# Mutating a nanobody against Enhancer of rudimentary homolog

The target is Enhancer of rudimentary homolog: MSHTILLVQPTKRPEGRTYADYESVNECMEGICKMYEEHLKRMDHISPSITYGISQLFDFIDDLADLSCLVYRADIQTYQPYDKDWIKEKIYVLLCWQAQQARK

The starting nanobody, numbered sequentially rather than by an antibody scheme, is: EVQLAESGGGLVEPGGSLRLSCAASGRTEDIIAMGWGRQAPGKQRELVATITIFGTTDYVDSVKGRFTISRDNAKNTVYLQMNSLKPEDTAVYYCNAKSLIGLTTLVESWGQGTQVTVSS

In silico complex, binder last:
Amino acid sequence: MSHTILLVQPTKRPEGRTYADYESVNECMEGICKMYEEHLKRMDHISPSITYGISQLFDFIDDLADLSCLVYRADIQTYQPYDKDWIKEKIYVLLCWQAQQARK
Amino acid sequence: EVQLAESGGGLVEPGGSLRLSCAASGRTEDIIAMGWGRQAPGKQRELVATITIFGTTDYVDSVKGRFTISRDNAKNTVYLQMNSLKPEDTAVYYCNAKSLIGLTTLVESWGQGTQVTVSS
């Protein structure tokens, strides 16, 4: 379990910058997925039955002005930064694992 | 929901090469991985090569170093380059796609298959 800090800038406006912290990388990735789902609910207020895929989630991430995370490494006692590409791959791994568990 | 169309199979001599192609259509936005499986007579279908939307590849040991999976930039077409073919590679080869629907439901799709025969 690695304490993880998520840094989000949704648009070019710097006053929109926020951060959140999580107790693990997986909880952070789940937090990003929840942020996307809340985004969809606001857009989909009139049409709640939109089907979406992982490509739309990744497009949402790409459209953010900035998204990165800092992951605590206990072995070297420091935070390591990771970018959008790393985040997308971690989300992919998490979602595949969750979907596989649900099939049982 | 995803349709897969294979091509490129045929008859080839041992040591020869073939390149299989698979085009995906339909709900391709849900695709997270594509690959190739094969089924030889009297055997179970086995996945032999996969590639993720990040370009990460995986192979079964029996084809490592001989087969190469790749995909084009459009993400809807995958290829299997098969080199140094052996009689044991004789099988029907099926294109495979894994899709993640609604970020929660994993669905697997298979093509109709293309015959590869390695024989003198």
């Amino acid at each position: 379990m690695s304490h993880t800090i998520l840094l989000v800038q949704p648009t070019k406006r710097p006053e929109g910058r926020t951060y959140a912290d999580y107790e693990s990388v997986n909880e952070c990735m789940e937090g990003i997925c929840k942020m996307y789902e809340e985004h969809l609910k606001r857009m989909d207020h009139i049409s709640p039955s939109i089907t979406y895929g992982i490509s739309q989630l990744f497009d949402f991430i790409d459209d953010l002005a900035d998204l990165s995370c800092l992951v605590y490494r206990a072995d070297i006692q420091t935070y390591q930064p990771y970018d959008k590409d790393w985040i997308k791959e971690k989300i992919y791994v998490l979602l595949c694992w969750q979907a596989q568990q649900a099939r049982k | 929901e995803v349709q897969l169309a294979e091509s490129g199979g045929g008859l080839v001599e041992p040591g020869g090469s073939l390149r299989l192609s698979c085009a995906a259509s339909g709900r391709t936005e849900d695709i997270i991985a594509m690959g190739w499986g094969r089924q030889a007579p009297g055997k179970q279908r086995e996945l032999v090569a996969t590639i993720t939307i990040f370009g990460t590849t995986d192979y079964v040991d029996s084809v490592k170093g001989r087969f190469t999976i790749s995909r084009d930039n459009a993400k809807n077409t995958v290829y299997l380059q098969m080199n140094s073919l052996k009689p044991e590679d004789t099988a029907v080869y099926y294109c495979n796609a894994k899709s993640l629907i609604g970020l929660t439901t994993l669905v697997e799709s298979w093509g109709q298959g293309t015959q590869v025969t390695v024989s003198s």

All structures and binding changes here are computational predictions, not experimental observations.

## F54Y/T56Q

Both mutations fall in the binder's CDR2, where Phe54 rests against the target's Phe58, Lys88, Glu89 and Tyr92, and Thr56 grazes Glu89. The candidate is predicted to lose a great deal of affinity, so the starting design remains the incumbent, the best design so far. No reliable bound structure emerges. The added hydroxyl may crowd a site already filled by phenylalanine, but the longer glutamine could also be responsible.

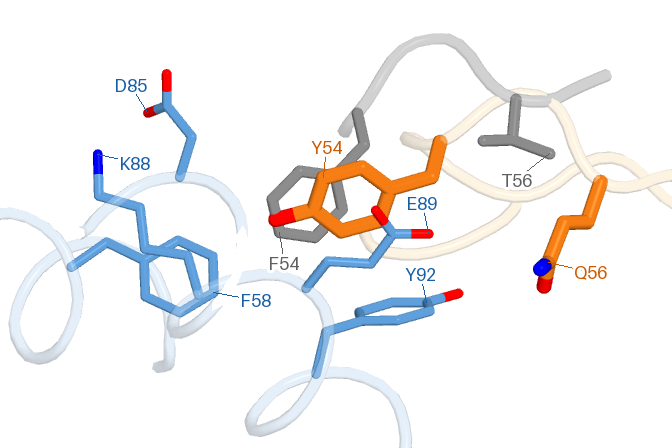
F54Y/T56Q near the target's Phe58, Asp85, Lys88, Glu89 and Tyr92, with old side chains gray, new ones orange and target residues blue. Here and below, any dashes link polar atoms that lie close in one sampled model; the text follows the consensus of the predictions, so the two can differ.

## F54V/D58N/L106E

This candidate shrinks the binder's Phe54, on that same patch, and removes the charge of its Asp58, which has no lasting contact. In CDR3, it replaces Leu106, which lies against the target's Ala99. It is predicted to be a better binder than the incumbent and takes its place.

Val54 keeps all the partners of the phenylalanine, Asn58 stays clear, and Glu106 forms a salt bridge with the target's Arg103. The binder's Ile53 now also reaches the target's Ile54 and Ser55, although its Leu103 leaves Tyr36. A smaller residue 54 may let CDR2 settle closer, and the charge pair may help, but this candidate cannot separate the effects.

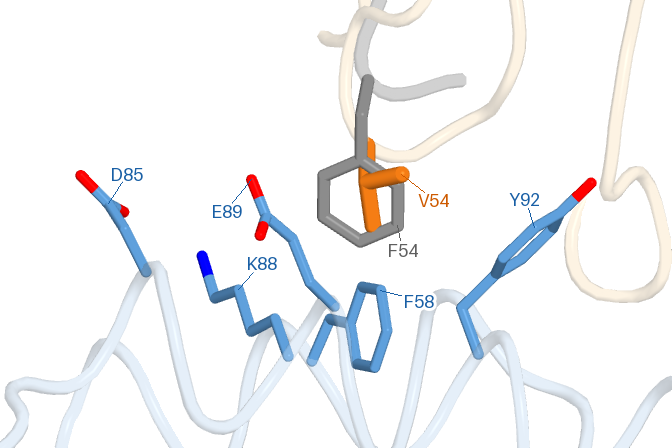
F54V among the target's Phe58, Asp85, Lys88, Glu89 and Tyr92.

## E29D/I53T

The binder's Glu29, in CDR1, touches the target's Gly53 and Gln56 and hydrogen-bonds through its backbone to Ile54 and Ser55. The binder's Ile53 sits among the target's Ile54, Ser55, Phe58 and Tyr92. In the model, the pair is strongly affinity-reducing and is dropped. The complex has no dependable pose. Aspartate could in principle keep the backbone bonds, so I suspect the small, polar threonine in a largely hydrophobic site, though neither mutation is tested alone.

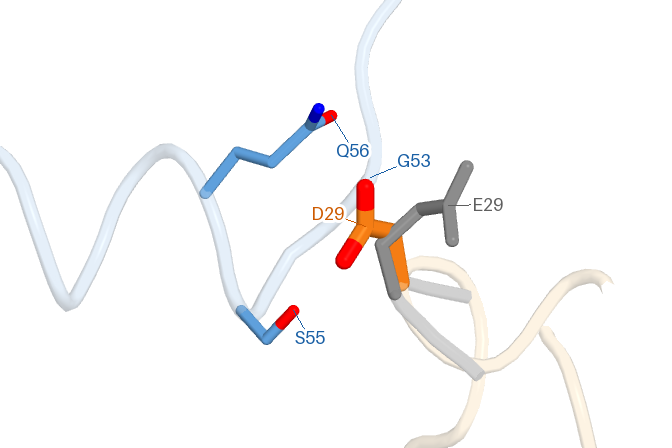
E29D, laid onto the earlier design's pose, beside the target's Gly53, Ser55 and Gln56.

## I53L

Here the binder's Ile53, against the target's Ile54, Ser55, Phe58 and Tyr92, becomes its isomer. Judged against the incumbent, I53L confers diminished predicted binding and is not kept. Leucine holds the hydrophobic partners but loses Ser55. A new backbone hydrogen bond from the binder's Ile32 to Tyr92, and a contact from its Leu100 to Ala99, do not compensate. With size and hydrophobicity essentially unchanged, the site seems sensitive to where the side chain branches.

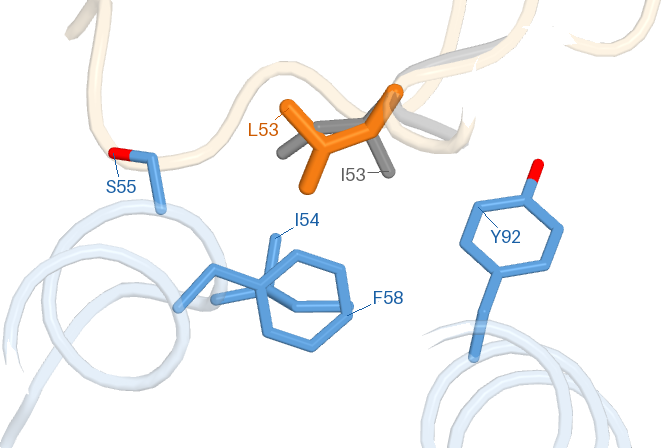
I53L among the target's Ile54, Ser55, Phe58 and Tyr92.

## I32V/T52E/E106L

The binder's Ile32 touches the target's Ile54, its Thr52 leans on Tyr92, and its Glu106 pairs with Arg103. The variant loses affinity in the prediction, and the incumbent stays. Val32 touches both Ile54 and Tyr92, Glu52 hydrogen-bonds to Tyr92, and Leu106 lies on Ala99 and Gln100. However, the salt bridge is gone, and the binder's Ile53 slips off the target's Ile54 and Ser55. Those losses plausibly outweigh the new hydrogen bond.

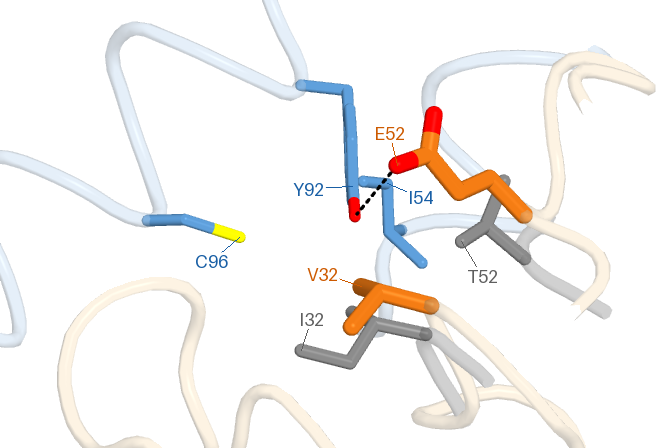
I32V/T52E with the target's Ile54, Tyr92 and Cys96.

## V54I

This mutation adds a carbon to the binder's Val54, which contacts the target's Phe58, Lys88, Glu89 and Tyr92. The candidate is predicted to be about as good a binder as the incumbent, so valine stays. Isoleucine meets the same partners. The site apparently takes either β-branched aliphatic residue, with nothing gained from the extra carbon.

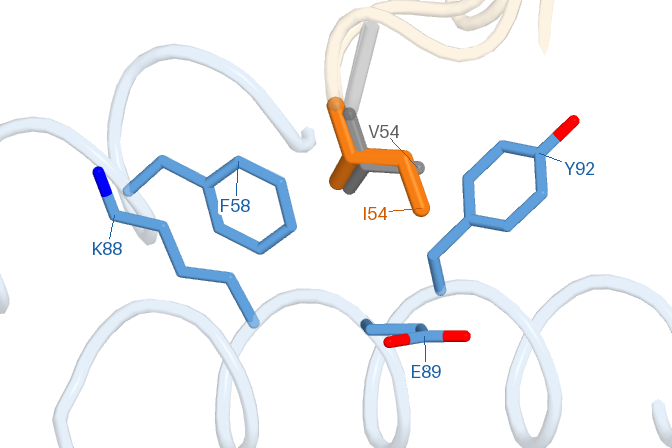
V54I against the target's Phe58, Lys88, Glu89 and Tyr92.

## V54W/L100V

The binder's Val54, on the Phe58 and Tyr92 patch of the target, becomes tryptophan, while its Leu100, which rests on the target's Leu95, is shortened. The combination is computed to be severely affinity-reducing and is discarded. The model cannot place the binder with confidence. An indole may be too bulky where valine suffices, and Val100 may fall short of Leu95.

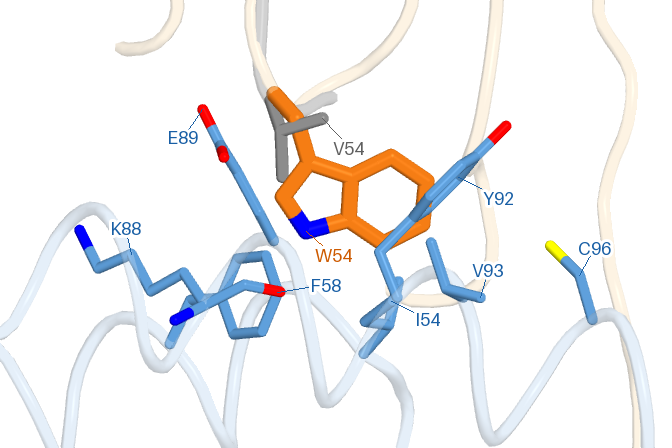
V54W, laid onto the earlier design's pose, with the target's Ile54, Phe58, Lys88, Glu89, Tyr92, Val93 and Cys96.

## E29F/L103F

The binder's Glu29 supplies backbone bonds to the target's Ile54 and Ser55 and touches Gly53 and Gln56. Its Leu103, in CDR3, lies against the target's Tyr52, Ile54 and Leu95. The two phenylalanines confer essentially no change in predicted binding, and the incumbent stands.

Phe29 keeps the backbone bonds and the Gln56 contact, which suggests that this position works mainly through its main chain. Phe103 keeps the leucine's partners and adds Gly53, while the binder's Leu100 picks up Ala99. Both rings seem tolerated, unless opposing effects cancel.

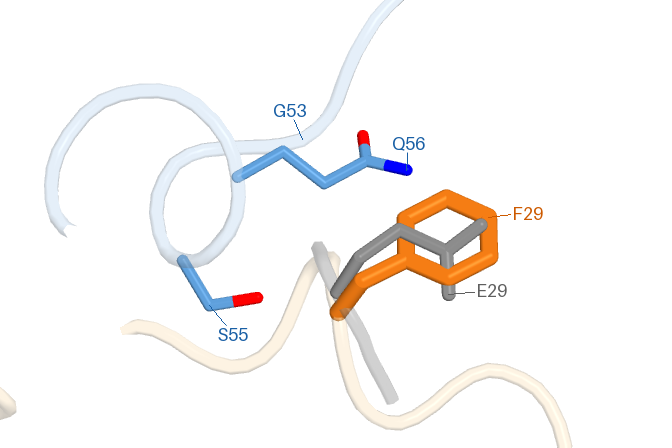
E29F beside the target's Gly53, Ser55 and Gln56.

## D30H

The binder's Asp30, in CDR1, only skims the target's loop and helix start at Tyr52, Gly53 and Ile54. The D30H variant gains predicted affinity and becomes the incumbent. Histidine settles against Gly53. Glycine leaves its backbone exposed, and a flat, largely neutral ring probably covers that surface better than a carboxylate that prefers to stay hydrated.

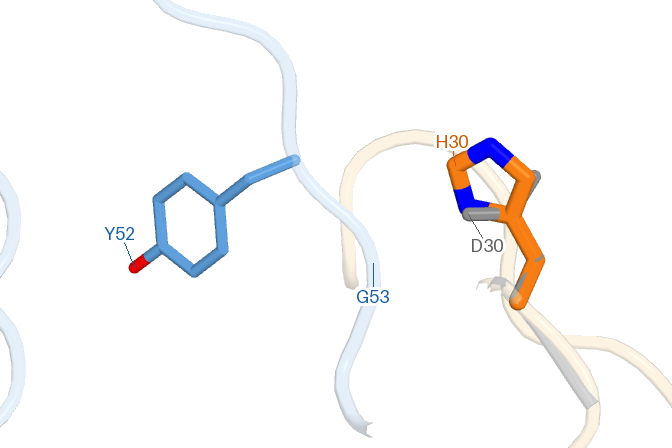
D30H next to the target's Tyr52 and Gly53.

## I53F

The binder's Ile53, nestled among the target's Ile54, Ser55, Phe58 and Tyr92, is now made aromatic. The model rates this a far worse binder than the incumbent, which is retained. No convincing pose is found. Together with the leucine result, this suggests a closely fitted site where hydrophobicity is not enough and a rigid ring cannot be accommodated.

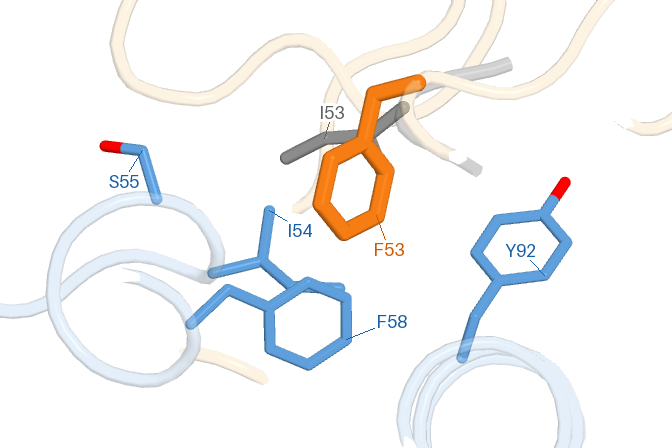
I53F with the target's Ile54, Ser55, Phe58 and Tyr92.

## E29V/L103R/T104N

The binder's Glu29 holds the target's Ile54 and Ser55 through its backbone, its Leu103 contacts Tyr52 and Leu95, and its Thr104 brushes Ala99 and Ala102. The set is predicted to be sharply affinity-reducing and is not carried forward.

Val29 keeps a hydrogen bond to Ser55 and touches Gln56, but loses the backbone-to-backbone pairing. Asn104 rests on Ala102. The binder's new Arg103 trades its hydrophobic partners for salt bridges to the target's Glu30 and Glu37. Such charge pairs are probably poor compensation for lost packing and main-chain bonds.

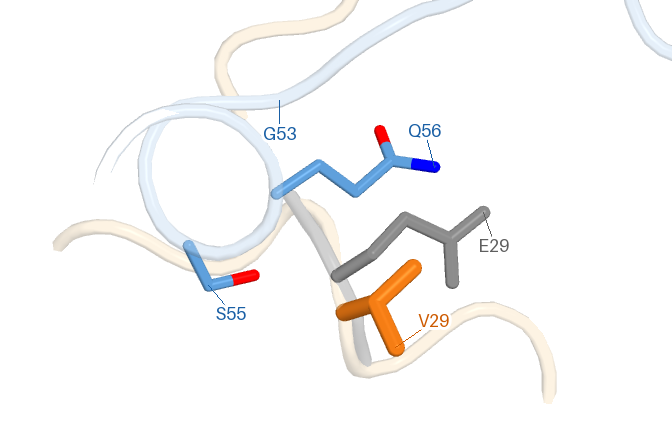
E29V beside the target's Gly53, Ser55 and Gln56.

## I53V/L100P/L103I

These mutations alter the binder's Ile53, on the target's Ile54, Ser55, Phe58 and Tyr92, along with Leu100 and Leu103, which share the target's Leu95. Leu103 also touches Tyr52. Together they confer greatly diminished binding in the model and are rejected. There is no trustworthy complex to inspect. Valine may underfill its site, proline may distort CDR3, and isoleucine may fit differently from leucine.

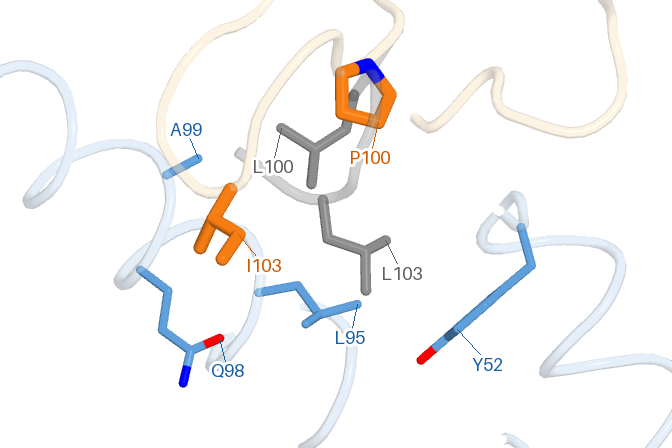
L103I and L100P, laid onto the earlier design's pose, with the target's Tyr52, Leu95, Gln98 and Ala99.

## I32L/L100I/T104S

These are conservative swaps at the binder's Ile32, which touches the target's Ile54, its Leu100, on Leu95, and its Thr104, at the fringe near Ala99 and Ala102. The variant is predicted to lose much of its affinity, leaving the incumbent in place. Its binding mode is uncertain, so contacts offer no explanation. Altered branching at position 32 or 100 is one possibility.

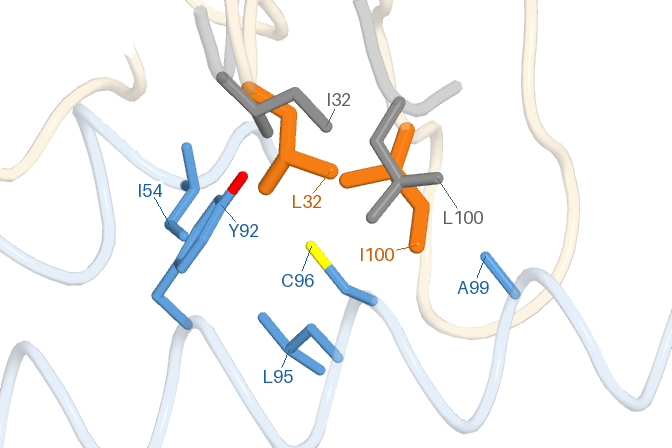
I32L and L100I with the target's Ile54, Tyr92, Leu95, Cys96 and Ala99.

## V54F

This restores the original phenylalanine in place of the binder's Val54, facing the target's Phe58, Lys88, Glu89 and Tyr92. The revertant is expected to be a much worse binder than the incumbent, and valine stays. It yields no well-defined pose, even though the starting design accommodated Phe54. Valine is therefore favored in this background, perhaps because the other retained mutations suit an arrangement with less room for a ring.

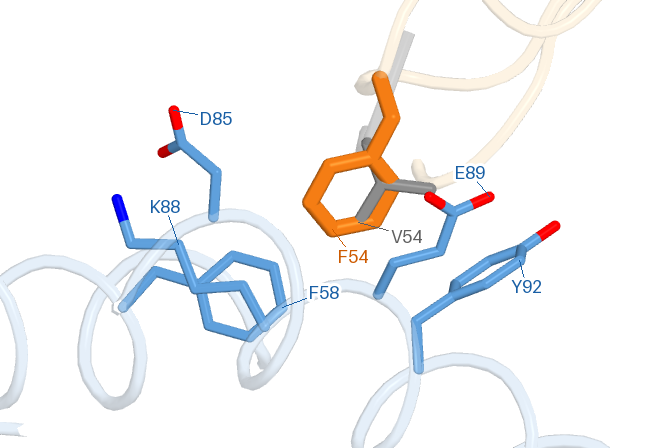
V54F among the target's Phe58, Asp85, Lys88, Glu89 and Tyr92.

## T104R/V107S

In the binder's CDR3, Thr104 lightly touches the target's Ala99 and Ala102, and Val107 makes no persistent contact. The pair is affinity-enhancing in the prediction and gives the new incumbent.

The new residues do little directly: Arg104 grazes Ala99 and Ser107 stays off the target. But the binder's Leu103 regains the target's Gly53 and Ile54, and its Glu106 now lies against Ala99. I read this as an indirect effect on how CDR3 sits, which cannot be assigned to either mutation alone.

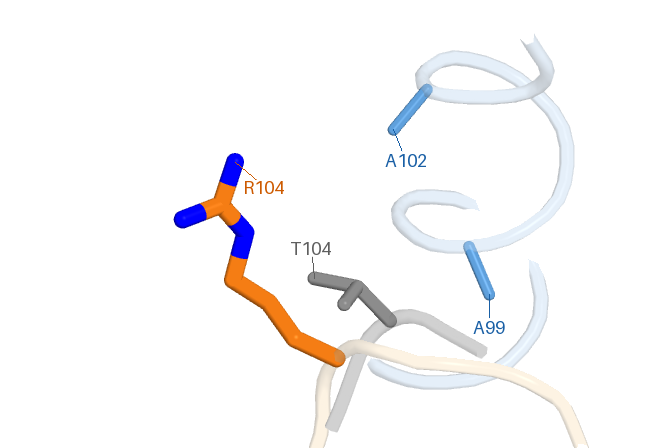
T104R near the target's Ala99 and Ala102.

## L103Y

The binder's Leu103 bridges the target's Tyr52, Gly53 and Ile54 on one side and Leu95 on the other. Against the incumbent, tyrosine confers far weaker predicted binding and is not adopted. Tyr103 keeps Leu95 and makes a backbone hydrogen bond with Ala99, but abandons the loop side. The binder's Leu100 gains Ala99, its Arg104 gains Ala102, and its Glu106 loses Ala99. Since phenylalanine seemed tolerated earlier, the hydroxyl is a likelier cause than the ring.

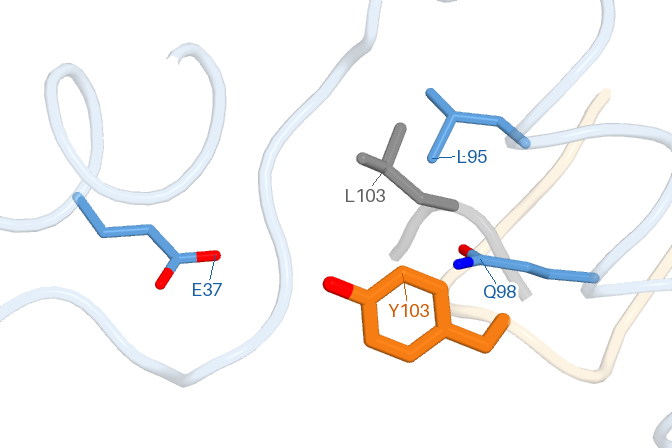
L103Y with the target's Glu37, Leu95 and Gln98, the old binder laid onto the new pose.

## I32V/I101P/G102A

The binder's Ile32 contacts the target's Ile54. In CDR3, its Ile101 grazes Thr51, and its Gly102 skims Thr51 and Tyr52. This variant suffers a large predicted loss of affinity and is set aside.

Val32 adds Tyr92 and the binder's Leu100 reaches Cys96, while Pro101 and Ala102 only brush the target's Tyr52 and Gly53. Meanwhile the binder's His30 loses Tyr52, its Leu103 loses Gly53, and its Glu106 loses Ala99. Proline and alanine both restrict the backbone, so CDR3 may be forced into a less suitable shape, though Val32 could contribute.

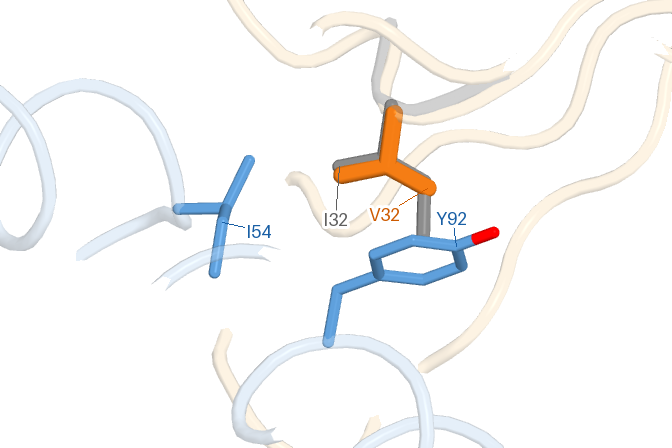
I32V with the target's Ile54 and Tyr92, the old binder laid onto the new pose.

## R27K/I101V/L103I

The binder's Arg27 and Ile101 each make glancing contact with the target's Thr51, while its Leu103 covers Tyr52, Gly53, Ile54 and Leu95. The candidate is modelled as a worse binder than the incumbent and is not kept. Lys27 and Val101 have no stable contacts, and Ile103 retains Tyr52 and Leu95 but lets go of Gly53 and Ile54. That lost packing is the most plausible cause, although the other mutations may share the blame.

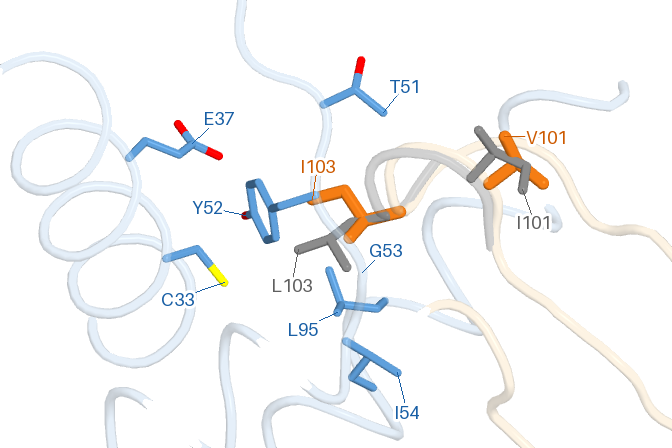
L103I and I101V with the target's Cys33, Glu37, Thr51, Tyr52, Gly53, Ile54 and Leu95.

## The final design

The best design overall carries D30H/F54V/D58N/T104R/L106E/V107S. It has a confidently modelled interface and is predicted to bind far better than the starting nanobody.

Its sequence is: EVQLAESGGGLVEPGGSLRLSCAASGRTEHIIAMGWGRQAPGKQRELVATITIVGTTNYVDSVKGRFTISRDNAKNTVYLQMNSLKPEDTAVYYCNAKSLIGLRTESESWGQGTQVTVSS

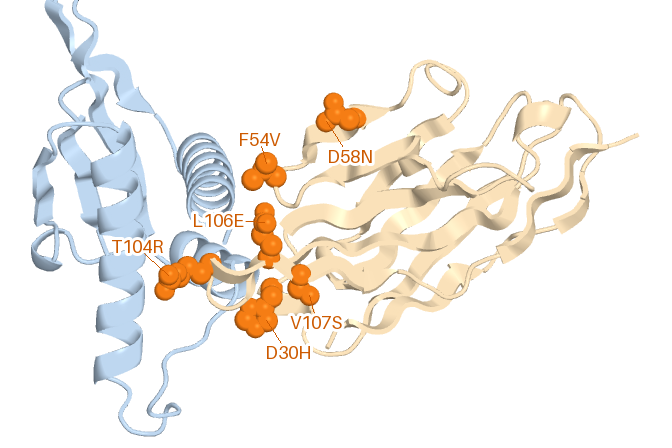
The final complex, with the target pale blue, the binder pale orange and side chains that differ from the start as orange spheres.

## What this target wants from a binder

The predictions favor closely fitted aliphatic side chains on the target's hydrophobic surface of Ile54, Phe58, Tyr92 and Leu95. In CDR2, they favor isoleucine at position 53, over both leucine and phenylalanine, and valine or isoleucine at 54. Thr52 supports them against the target's Tyr92.

In CDR1, they favor a residue 29 that preserves the backbone bonds to the target's Ile54 and Ser55, as glutamate and phenylalanine do, and histidine at 30 to cover Tyr52 and Gly53. In CDR3, position 103 should be nonpolar and span from that loop to Leu95, with leucine or possibly phenylalanine. The binder's Ile32 and Leu100 are best kept, though they were only changed alongside other residues. Arg104 with Ser107 appears to help indirectly. Glu106 ends up against the target's Ala99, so its earlier salt bridge may not be essential.

The predictions disfavor aromatic residues at binder positions 53 and 54, tyrosine at 103 and, less certainly, arginine at 103 or proline at 100 or 101. They also argue against trading established packing for a new hydrogen bond or salt bridge, and against assuming that leucine and isoleucine are interchangeable.